Redesigning a minibinder for a PadR family regulator

The target is a PadR family transcriptional regulator from a Candidatus Aenigmatarchaeota archaeon.

Target sequence: MKVEEGYMTNLTKFYMVVLLRERPKHGYELIEELGRRTGKKPSAGQIYPLLRNLERKKFVVAETKGTKGKVKKVYSLTHEGRKLSSSLLGRFSDLLTTAIQQKLKTCAHCECEIYRGAYRGKIGKKILNFCCRSCAASYHHA

Starting binder, 81 residues: DNAEERLIKLLLELLRLLLYAMRIGDFKLADKTFNTMERIFDIKEAFENGEISEKEAEKMLEKIIREIENGEIGEALRIIQ

Backbone model:
């Protein structure tokens, strides 16, 4: 069965979970902050179904705050929601670390940092990074 | 390249596309890119956990690559080169 395309997106759910990691927030705050961060403010009809989905999965809880006629829901991450957010952020953190490490490789010969474009040479079973062909050619090992 | 290196390389290309899509406000493209990245992350983790073999991971990755090449994500990747 084909799921009808709407604004029920995993990216928006990810963003909401990240925003809620900062502190508990009202639904209207999430709408405003998503608008600021993405440049396109989502509607209430796009956001509240996603919040209900997150509640059903027990990643988010809503607490009713206020008194007599001025009642608003405040959304918070559960323990499981914080674990989910950590896992999702970890995926991207690890990916970014890999990208940065590829730029900051160290020459096996002269030990200087290689900011871009490592020359890779196979020495025995190991593949080593060199800053240039001259360093790779000059490399000796015991 | 082994399966893990191929998975990481594709994730990095998709990350660039995701950041581009968000910068220009193409939220549909950003969401499609994010969903594709999640599928690749799932494959990578299943492989790392021993739940699938390297051959199984490569087969799953090739399917995703064909979907990318034949769709909106592939066209967008070619544009932002």
């Amino acid at each position: 069965m084909k799921v009808e395309e709407g604004y029920m997106t995993n990216l928006t759910k990810f963003y909401m979970v990240v925003l809620l990691r900062e502190r508990p927030k009202h639904g209207y705050e999430l709408i405003e902050e998503l608008g600021r961060r993405t440049g396109k403010k989502p509607s209430a009809g796009q956001i509240y179904p996603l919040l209900r989905n997150l509640e059903r999965k027990k990643f988010v809880v809503a607490e009713t705050k206020g008194t007599k006629g001025k009642v608003k829901k405040v959304y918070s991450l559960t323990h499981e929601g914080r674990k989910l957010s950590s896992s999702l952020l970890g995926r991207f953190s690890d990916l970014l670390t890999t990208a940065i490490q590829q730029k900051l490789k160290t020459c096996a010969h002269c030990e200087c940092e290689i900011y871009r474009g490592a020359y890779r040479g196979k020495i025995g079973k190991k593949i080593l990074n060199f800053c240039c062909r001259s360093c790779a050619a000059s490399y000796h090992h015991a | 390249d082994n399966a893990e290196e191929r998975l990481i390389k594709l994730l990095l290309e998709l990350l660039r596309l995701l950041l581009y899509a968000m910068r220009i406000g193409d939220f549909k493209l950003a969401d499609k890119t994010f969903n594709t990245m999640e599928r690749i992350f799932d494959i990578k983790e299943a492989f790392e956990n021993g739940e699938i073999s390297e051959k199984e991971a490569e087969k799953m990755l090739e399917k995703i690559i064909r979907e990318i090449e034949n769709g909106e994500i592939g066209e967008a990747l070619r544009i932002i080169q």

All structures and effects on binding described here are computed predictions, not measurements.

Problem: Suppose the starting design carries E13K/L15F. Is it predicted to become a poorer binder?

Solution: No, it is about as good as before, so the start remains the working design. Binder position 13 has no steady target contact with either charge. Phe15, in the binder's first helix, rests on target Phe92 and Leu95 just as Leu15 does, so the ring finds no new partner.

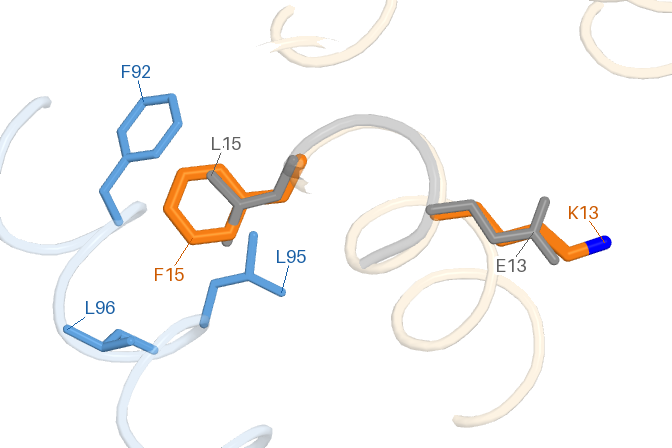
L15F and E13K with target Phe92, Leu95 and Leu96; close-ups show old side chains in gray, new ones in orange and target residues in blue. Only one of the repeated predictions is pictured each time, with dashes for its possible hydrogen bonds; the text follows the consensus of the predictions, so the two can differ.

Problem: Does L12M/F34W hurt or help predicted binding?

Solution: It hurts badly, leaving no reliable binding pose. In the working design, Leu12 touches target Leu95, while Phe34, in the second helix, nestles among target Asn10, Leu11, Phe14 and Phe92. Tryptophan may be too big for that niche.

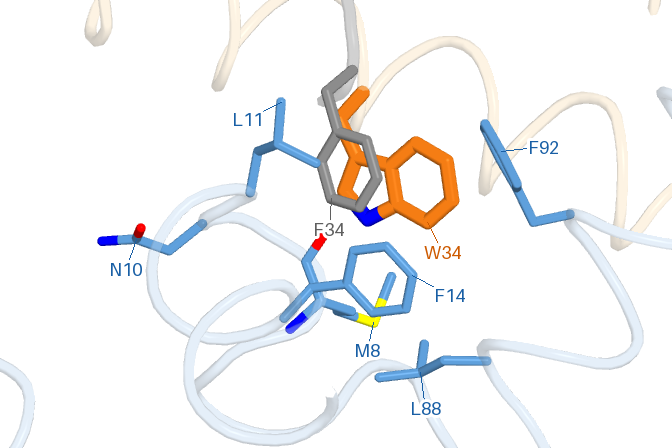
F34W with target Met8, Asn10, Leu11, Phe14, Leu88 and Phe92.

Problem: How does L12Y/F34W look for modelled binding?

Solution: Very poor, with no dependable placement on the target. Tyrosine puts a bulky, polar-tipped ring where binder Leu12 meets target Leu95. Trp34 is shared with the previous variant, making it the natural suspect, though it is never tested alone.

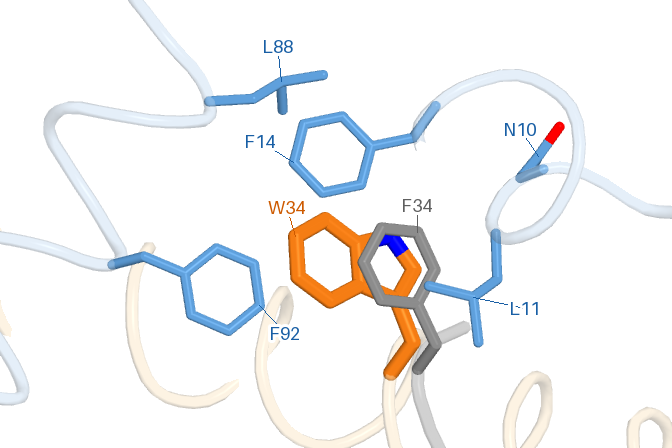
F34W with target Asn10, Leu11, Phe14, Leu88 and Phe92.

Problem: How is F27V/E45A expected to compare with the working design?

Solution: It probably underperforms. In the binder's second helix, Phe27 leans on target Thr38 and Glu45 forms a salt bridge with target Arg91. Val27 makes no steady contact, and uncharged Ala45 only grazes the arginine. Either loss could matter. Binder Asp31 also trades a hydrogen bond to the backbone of target Asn10 for one to Thr9.

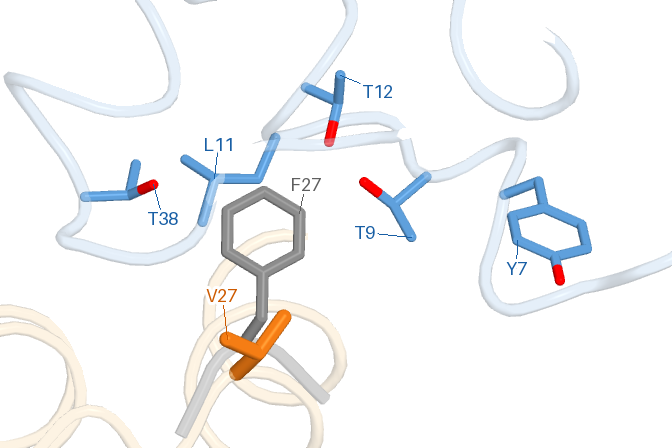
F27V with target Tyr7, Thr9, Leu11, Thr12 and Thr38.

Problem: Suppose L11Y/F34Y is present. Does predicted binding weaken?

Solution: Yes, sharply, and the binding pose becomes uncertain. Binder Leu11 normally lies against target Leu95, and Phe34 sits in its largely hydrophobic niche. Both swaps bring in a hydroxyl, which is costly to bury without a hydrogen-bond partner and may explain the drop.

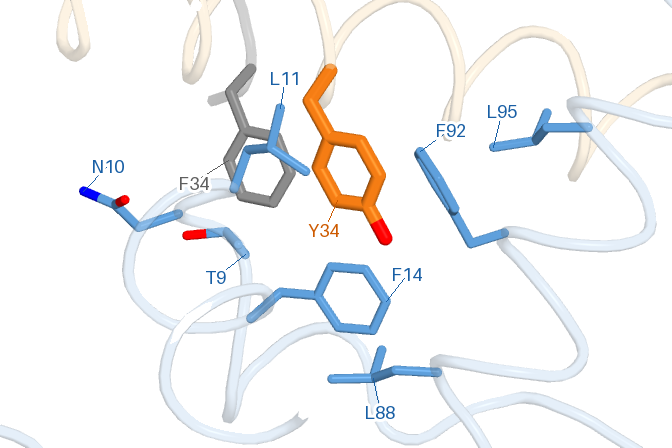
F34Y with target Thr9, Asn10, Leu11, Phe14, Leu88, Phe92 and Leu95.

Problem: Is L15W/M37V expected to hurt or help binding?

Solution: It hurts greatly, and no convincing complex emerges. Binder Leu15 and Met37 converge on target Phe92 from different helices. Tryptophan could crowd that meeting point, while valine is shorter than methionine and less comfortable in a helix.

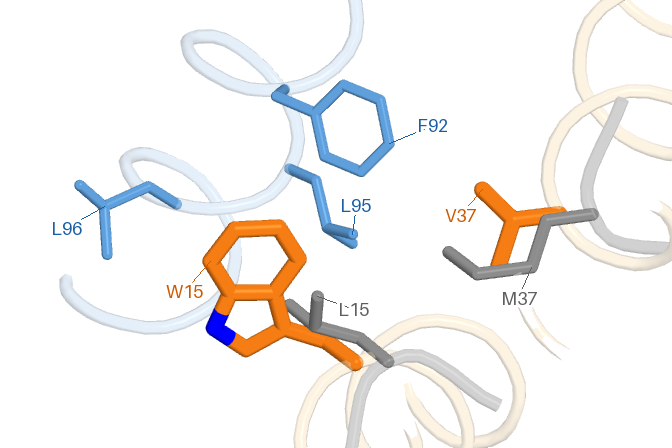
L15W and M37V with target Phe92, Leu95 and Leu96.

Problem: What is the predicted outlook for K28H/F41M?

Solution: Poor; binding deteriorates steeply and the pose is unresolved. Binder Lys28 only brushes target Glu5, whereas Phe41, in the second helix, lies against target Arg91 and Phe92. Losing that flat ring seems the likelier cause, since flexible methionine cannot offer the same surface.

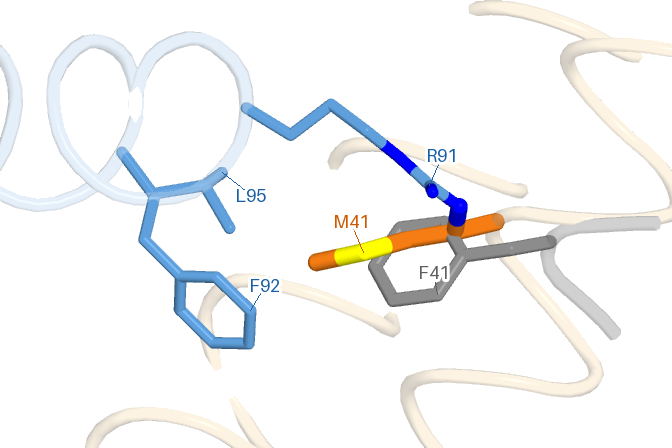
F41M with target Arg91, Phe92 and Leu95.

Problem: How does D31Y/F41L measure up to the working design in the predictions?

Solution: It falls far short, with no trustworthy pose. Binder Asp31 touches target Thr9 and hydrogen-bonds to the backbone of Asn10 and Leu11. A compact carboxylate suits exposed backbone NH groups in a way tyrosine is unlikely to copy. Leu41 also removes the ring beside target Arg91 and Phe92.

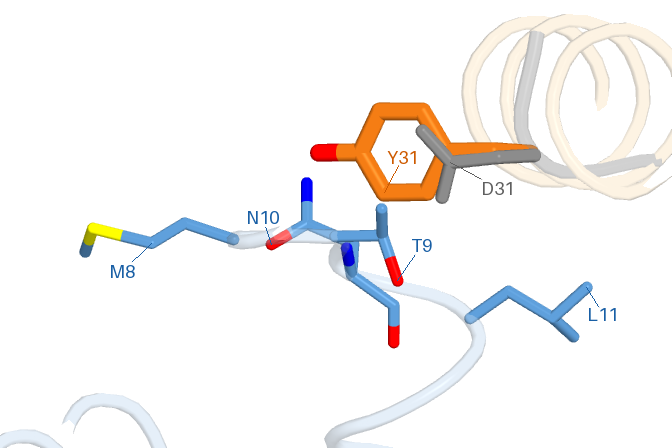
D31Y, overlaid on the working design's pose, with target Met8, Thr9, Asn10 and Leu11.

Problem: Suppose the binder has L11W/F41D. Is it expected to bind less well?

Solution: Yes, much less well, and it has no well-defined position on the target. Trp11 adds bulk where binder Leu11 meets target Leu95. Asp41 might in principle pair with target Arg91, but it replaces a hydrophobic contact to Phe92 with a charge.

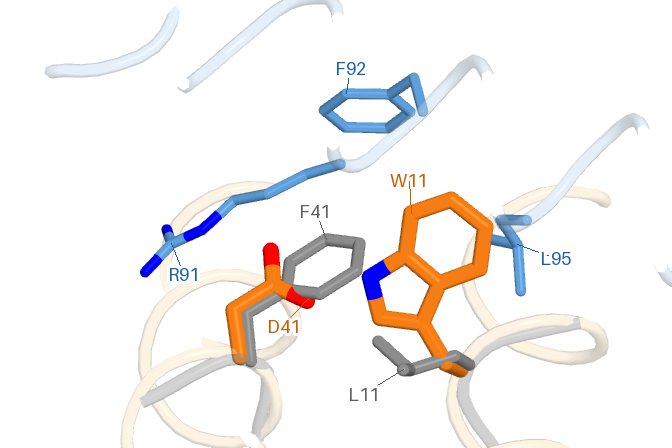
F41D and L11W, overlaid on the working design's pose, with target Arg91, Phe92 and Leu95.

Problem: Does L15F/F41L help or hurt in the modelled complex?

Solution: It hurts severely, and the docking is unreliable. Binder Phe15 is tolerated alongside E13K, so suspicion falls on Leu41. Hydrophobicity alone may not be enough beside target Arg91 and Phe92, although the two swaps could also be incompatible.

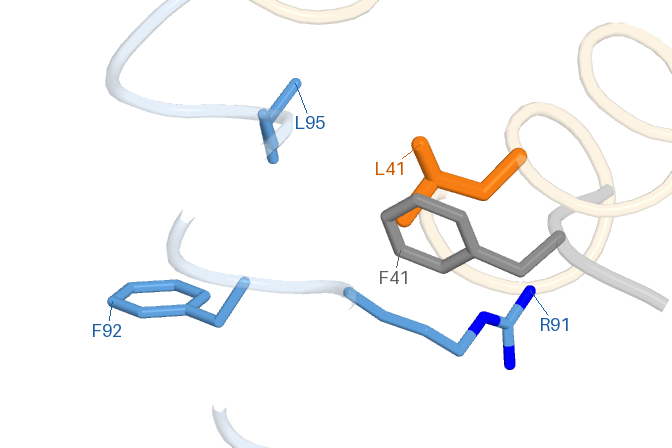
F41L with target Arg91, Phe92 and Leu95.

Problem: How does D31L/D42S look for predicted binding?

Solution: Very poor, with no credible pose. Both swaps remove a polar anchor from the binder's second helix. Leucine's side chain cannot make Asp31's hydrogen bonds to the target backbone, and neutral serine cannot replace Asp42's salt bridge to target Arg91.

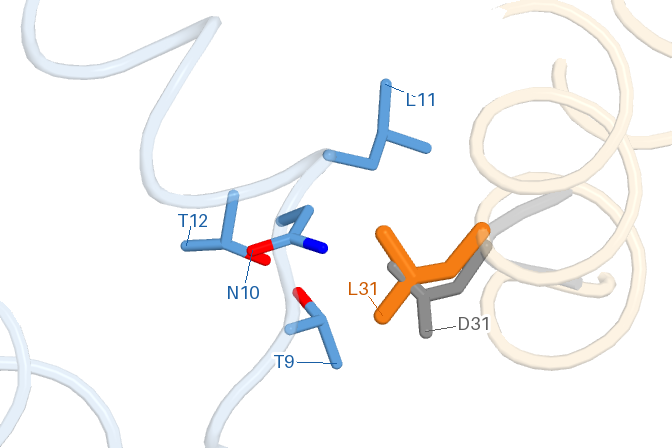
D31L, overlaid on the working design's pose, with target Thr9, Asn10, Leu11 and Thr12.

Problem: Where is M22F/F41D predicted to stand against the working design?

Solution: Far below it, without a settled binding pose. Binder Met22, in the first helix, normally touches target Tyr15, a plausible partner for phenylalanine too. But Asp41 again removes the ring beside target Arg91 and Phe92, so this variant says little about Phe22 itself.

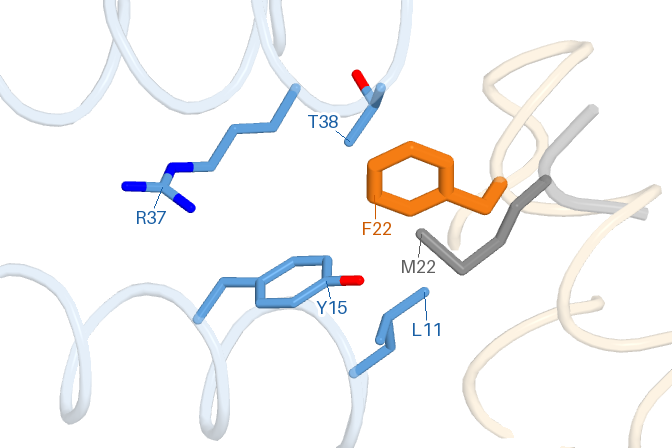
M22F with target Leu11, Tyr15, Arg37 and Thr38.

Problem: Suppose M22H/F27W is introduced. Is a poorer binder predicted?

Solution: No, a better one, and it becomes the working design. Where binder Met22 simply touches target Tyr15, His22 also hydrogen-bonds to it and reaches Thr38. Trp27 keeps Phe27's contact with target Thr38 and spreads onto Leu11, Thr12 and Tyr15. Binder Asp31 loses its bond to the backbone of target Asn10. This patch seems to welcome rings with polar groups, though the credit cannot be split between the swaps.

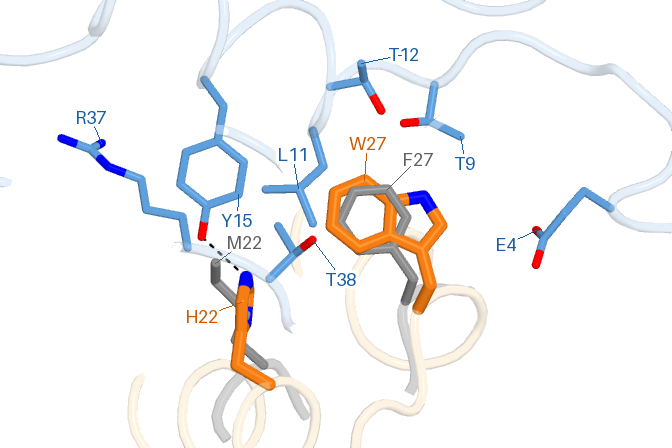
F27W and M22H with target Glu4, Thr9, Leu11, Thr12, Tyr15, Arg37 and Thr38.

Problem: Does adding F34H/M37I hurt or help computed binding?

Solution: It hurts heavily, and the pose is no longer dependable. Histidine is smaller and more polar than binder Phe34, probably a poor match for target Leu11, Phe14 and Phe92. Branched Ile37 may also miss the contact Met37 makes with target Phe92.

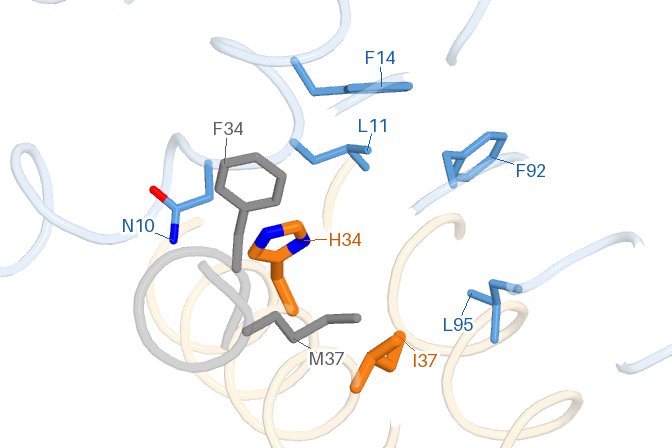
F34H and M37I with target Asn10, Leu11, Phe14, Phe92 and Leu95.

Problem: How does H22R/A30V look in the binding predictions?

Solution: Poor, with a large decline. Binder Arg22 loses histidine's hydrogen bond and packing and only skims target Tyr15 and Arg37, whose like charge may repel it. Val30 sits more firmly on target Leu11 than Ala30 does, and binder Asn35 picks up target Tyr7. However, binder Trp27 loses target Thr12, and Asp31 loses Thr9.

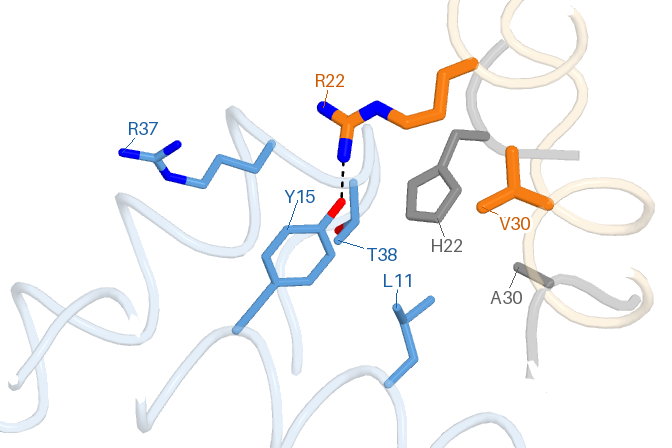
H22R and A30V with target Leu11, Tyr15, Arg37 and Thr38.

Problem: How is N35L/F41L expected to fare against the working design?

Solution: It underperforms by a wide margin and cannot be placed with confidence. Leucine's side chain cannot reproduce binder Asn35's hydrogen bond to target Asn10. Leu41 again takes the ring away from target Arg91 and Phe92, so the cost of losing Asn35 stays unclear.

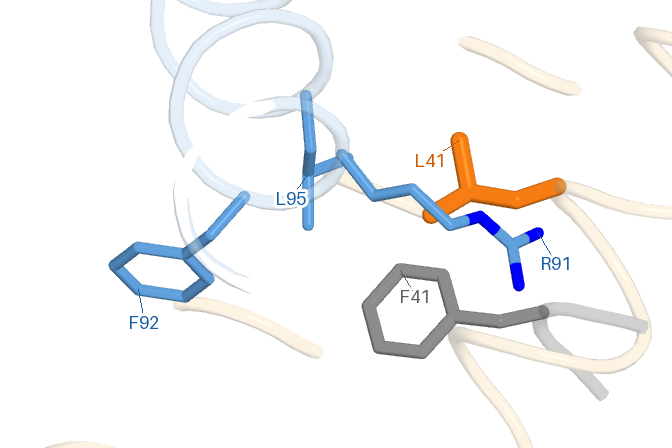
F41L with target Arg91, Phe92 and Leu95.

Problem: Suppose the working design takes on I8S/H22M. Does predicted binding suffer?

Solution: Yes, it is a poorer binder. Ile8, in the first helix, rests on target Thr98, while little Ser8 makes no steady contact. Restored Met22 still touches target Tyr15 but gives up the hydrogen bond and Thr38, and binder Trp27 loses Tyr15. That fits a useful role for His22, though Ser8 may share the blame.

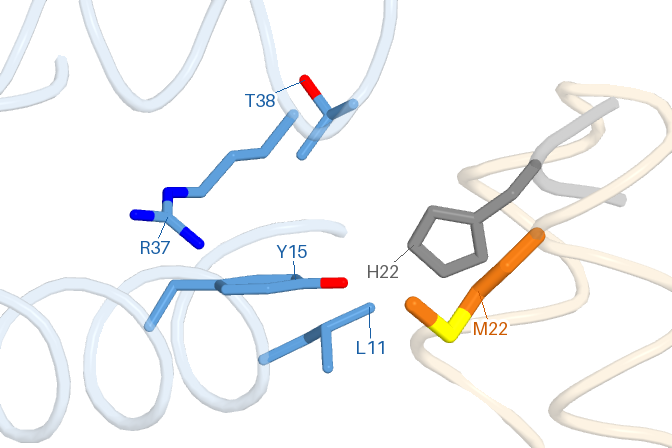
H22M with target Leu11, Tyr15, Arg37 and Thr38.

Problem: Is E38M/E58D predicted to hurt or help binding?

Solution: It helps, and both swaps are kept. In the binder's second helix, Glu38's salt bridge to target Arg91 gives way to Met38 lying against target Phe92. Position 58, in the third helix, has no steady target contact before or after. The added hydrophobic packing is a plausible cause, especially as binder Asp42 and Glu45 still pair with the arginine. The pose also shifts: binder Trp27 leaves target Leu11, Thr12 and Tyr15, and now touches Met8 and Thr38, hydrogen-bonding to the latter's backbone.

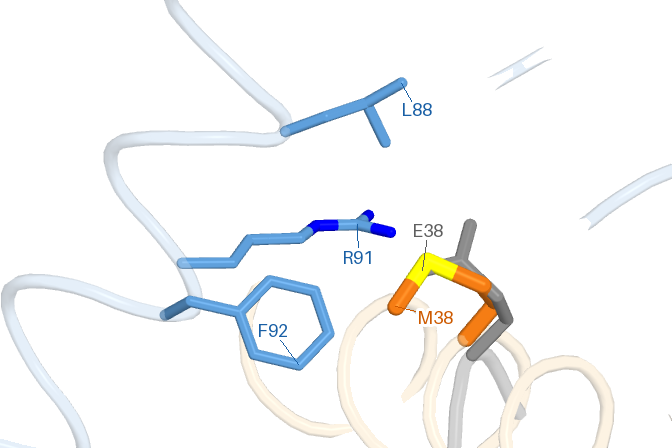
E38M with target Leu88, Arg91 and Phe92.

The best design overall carries M22H/F27W/E38M/E58D. It is predicted to bind far better than the start, with a confidently modelled interface.

Final sequence: DNAEERLIKLLLELLRLLLYAHRIGDWKLADKTFNTMMRIFDIKEAFENGEISEKEADKMLEKIIREIENGEIGEALRIIQ

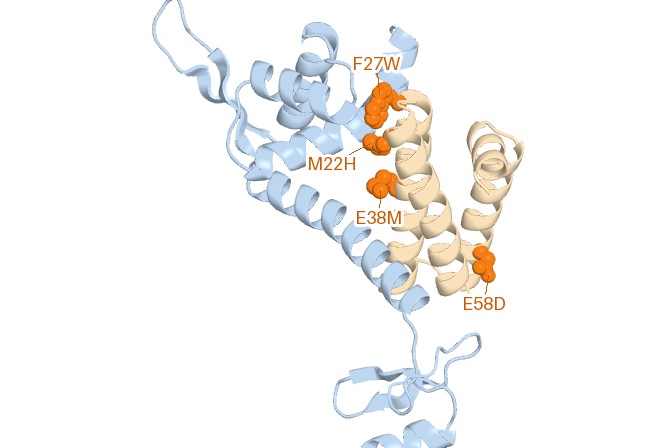
The whole final complex, with the target in pale blue, the binder in pale orange and side chains that differ from the start as orange spheres.

The predictions favor a binder that covers target Phe92 and Leu95 with closely fitted hydrophobic side chains. Leucines 11, 12, 15 and 18 supply these from the first helix, and Phe34, Met37, Met38 and Phe41 from the second. Phenylalanine looks preferred at 34 and 41, since every variant replacing either loses its reliable pose, though always in company with a second swap.

Around that core, the predictions favor specific polar partners on the binder: Asp31 for the target backbone at Met8 and Leu11, Asn35 for target Asn10, and acidic residues at 42 and 45 for target Arg91. Near target Tyr15 and Thr38, they favor rings that can hydrogen-bond, namely His22 and Trp27.

The changes to avoid, judging from these paired swaps, are large aromatics at binder positions 11 and 12, tryptophan at 15, arginine at 22, small side chains at 8 or 27, and loss of the polar anchors. Not every salt bridge needs saving, though: at binder position 38, the best modelled design trades one for hydrophobic contact with target Phe92.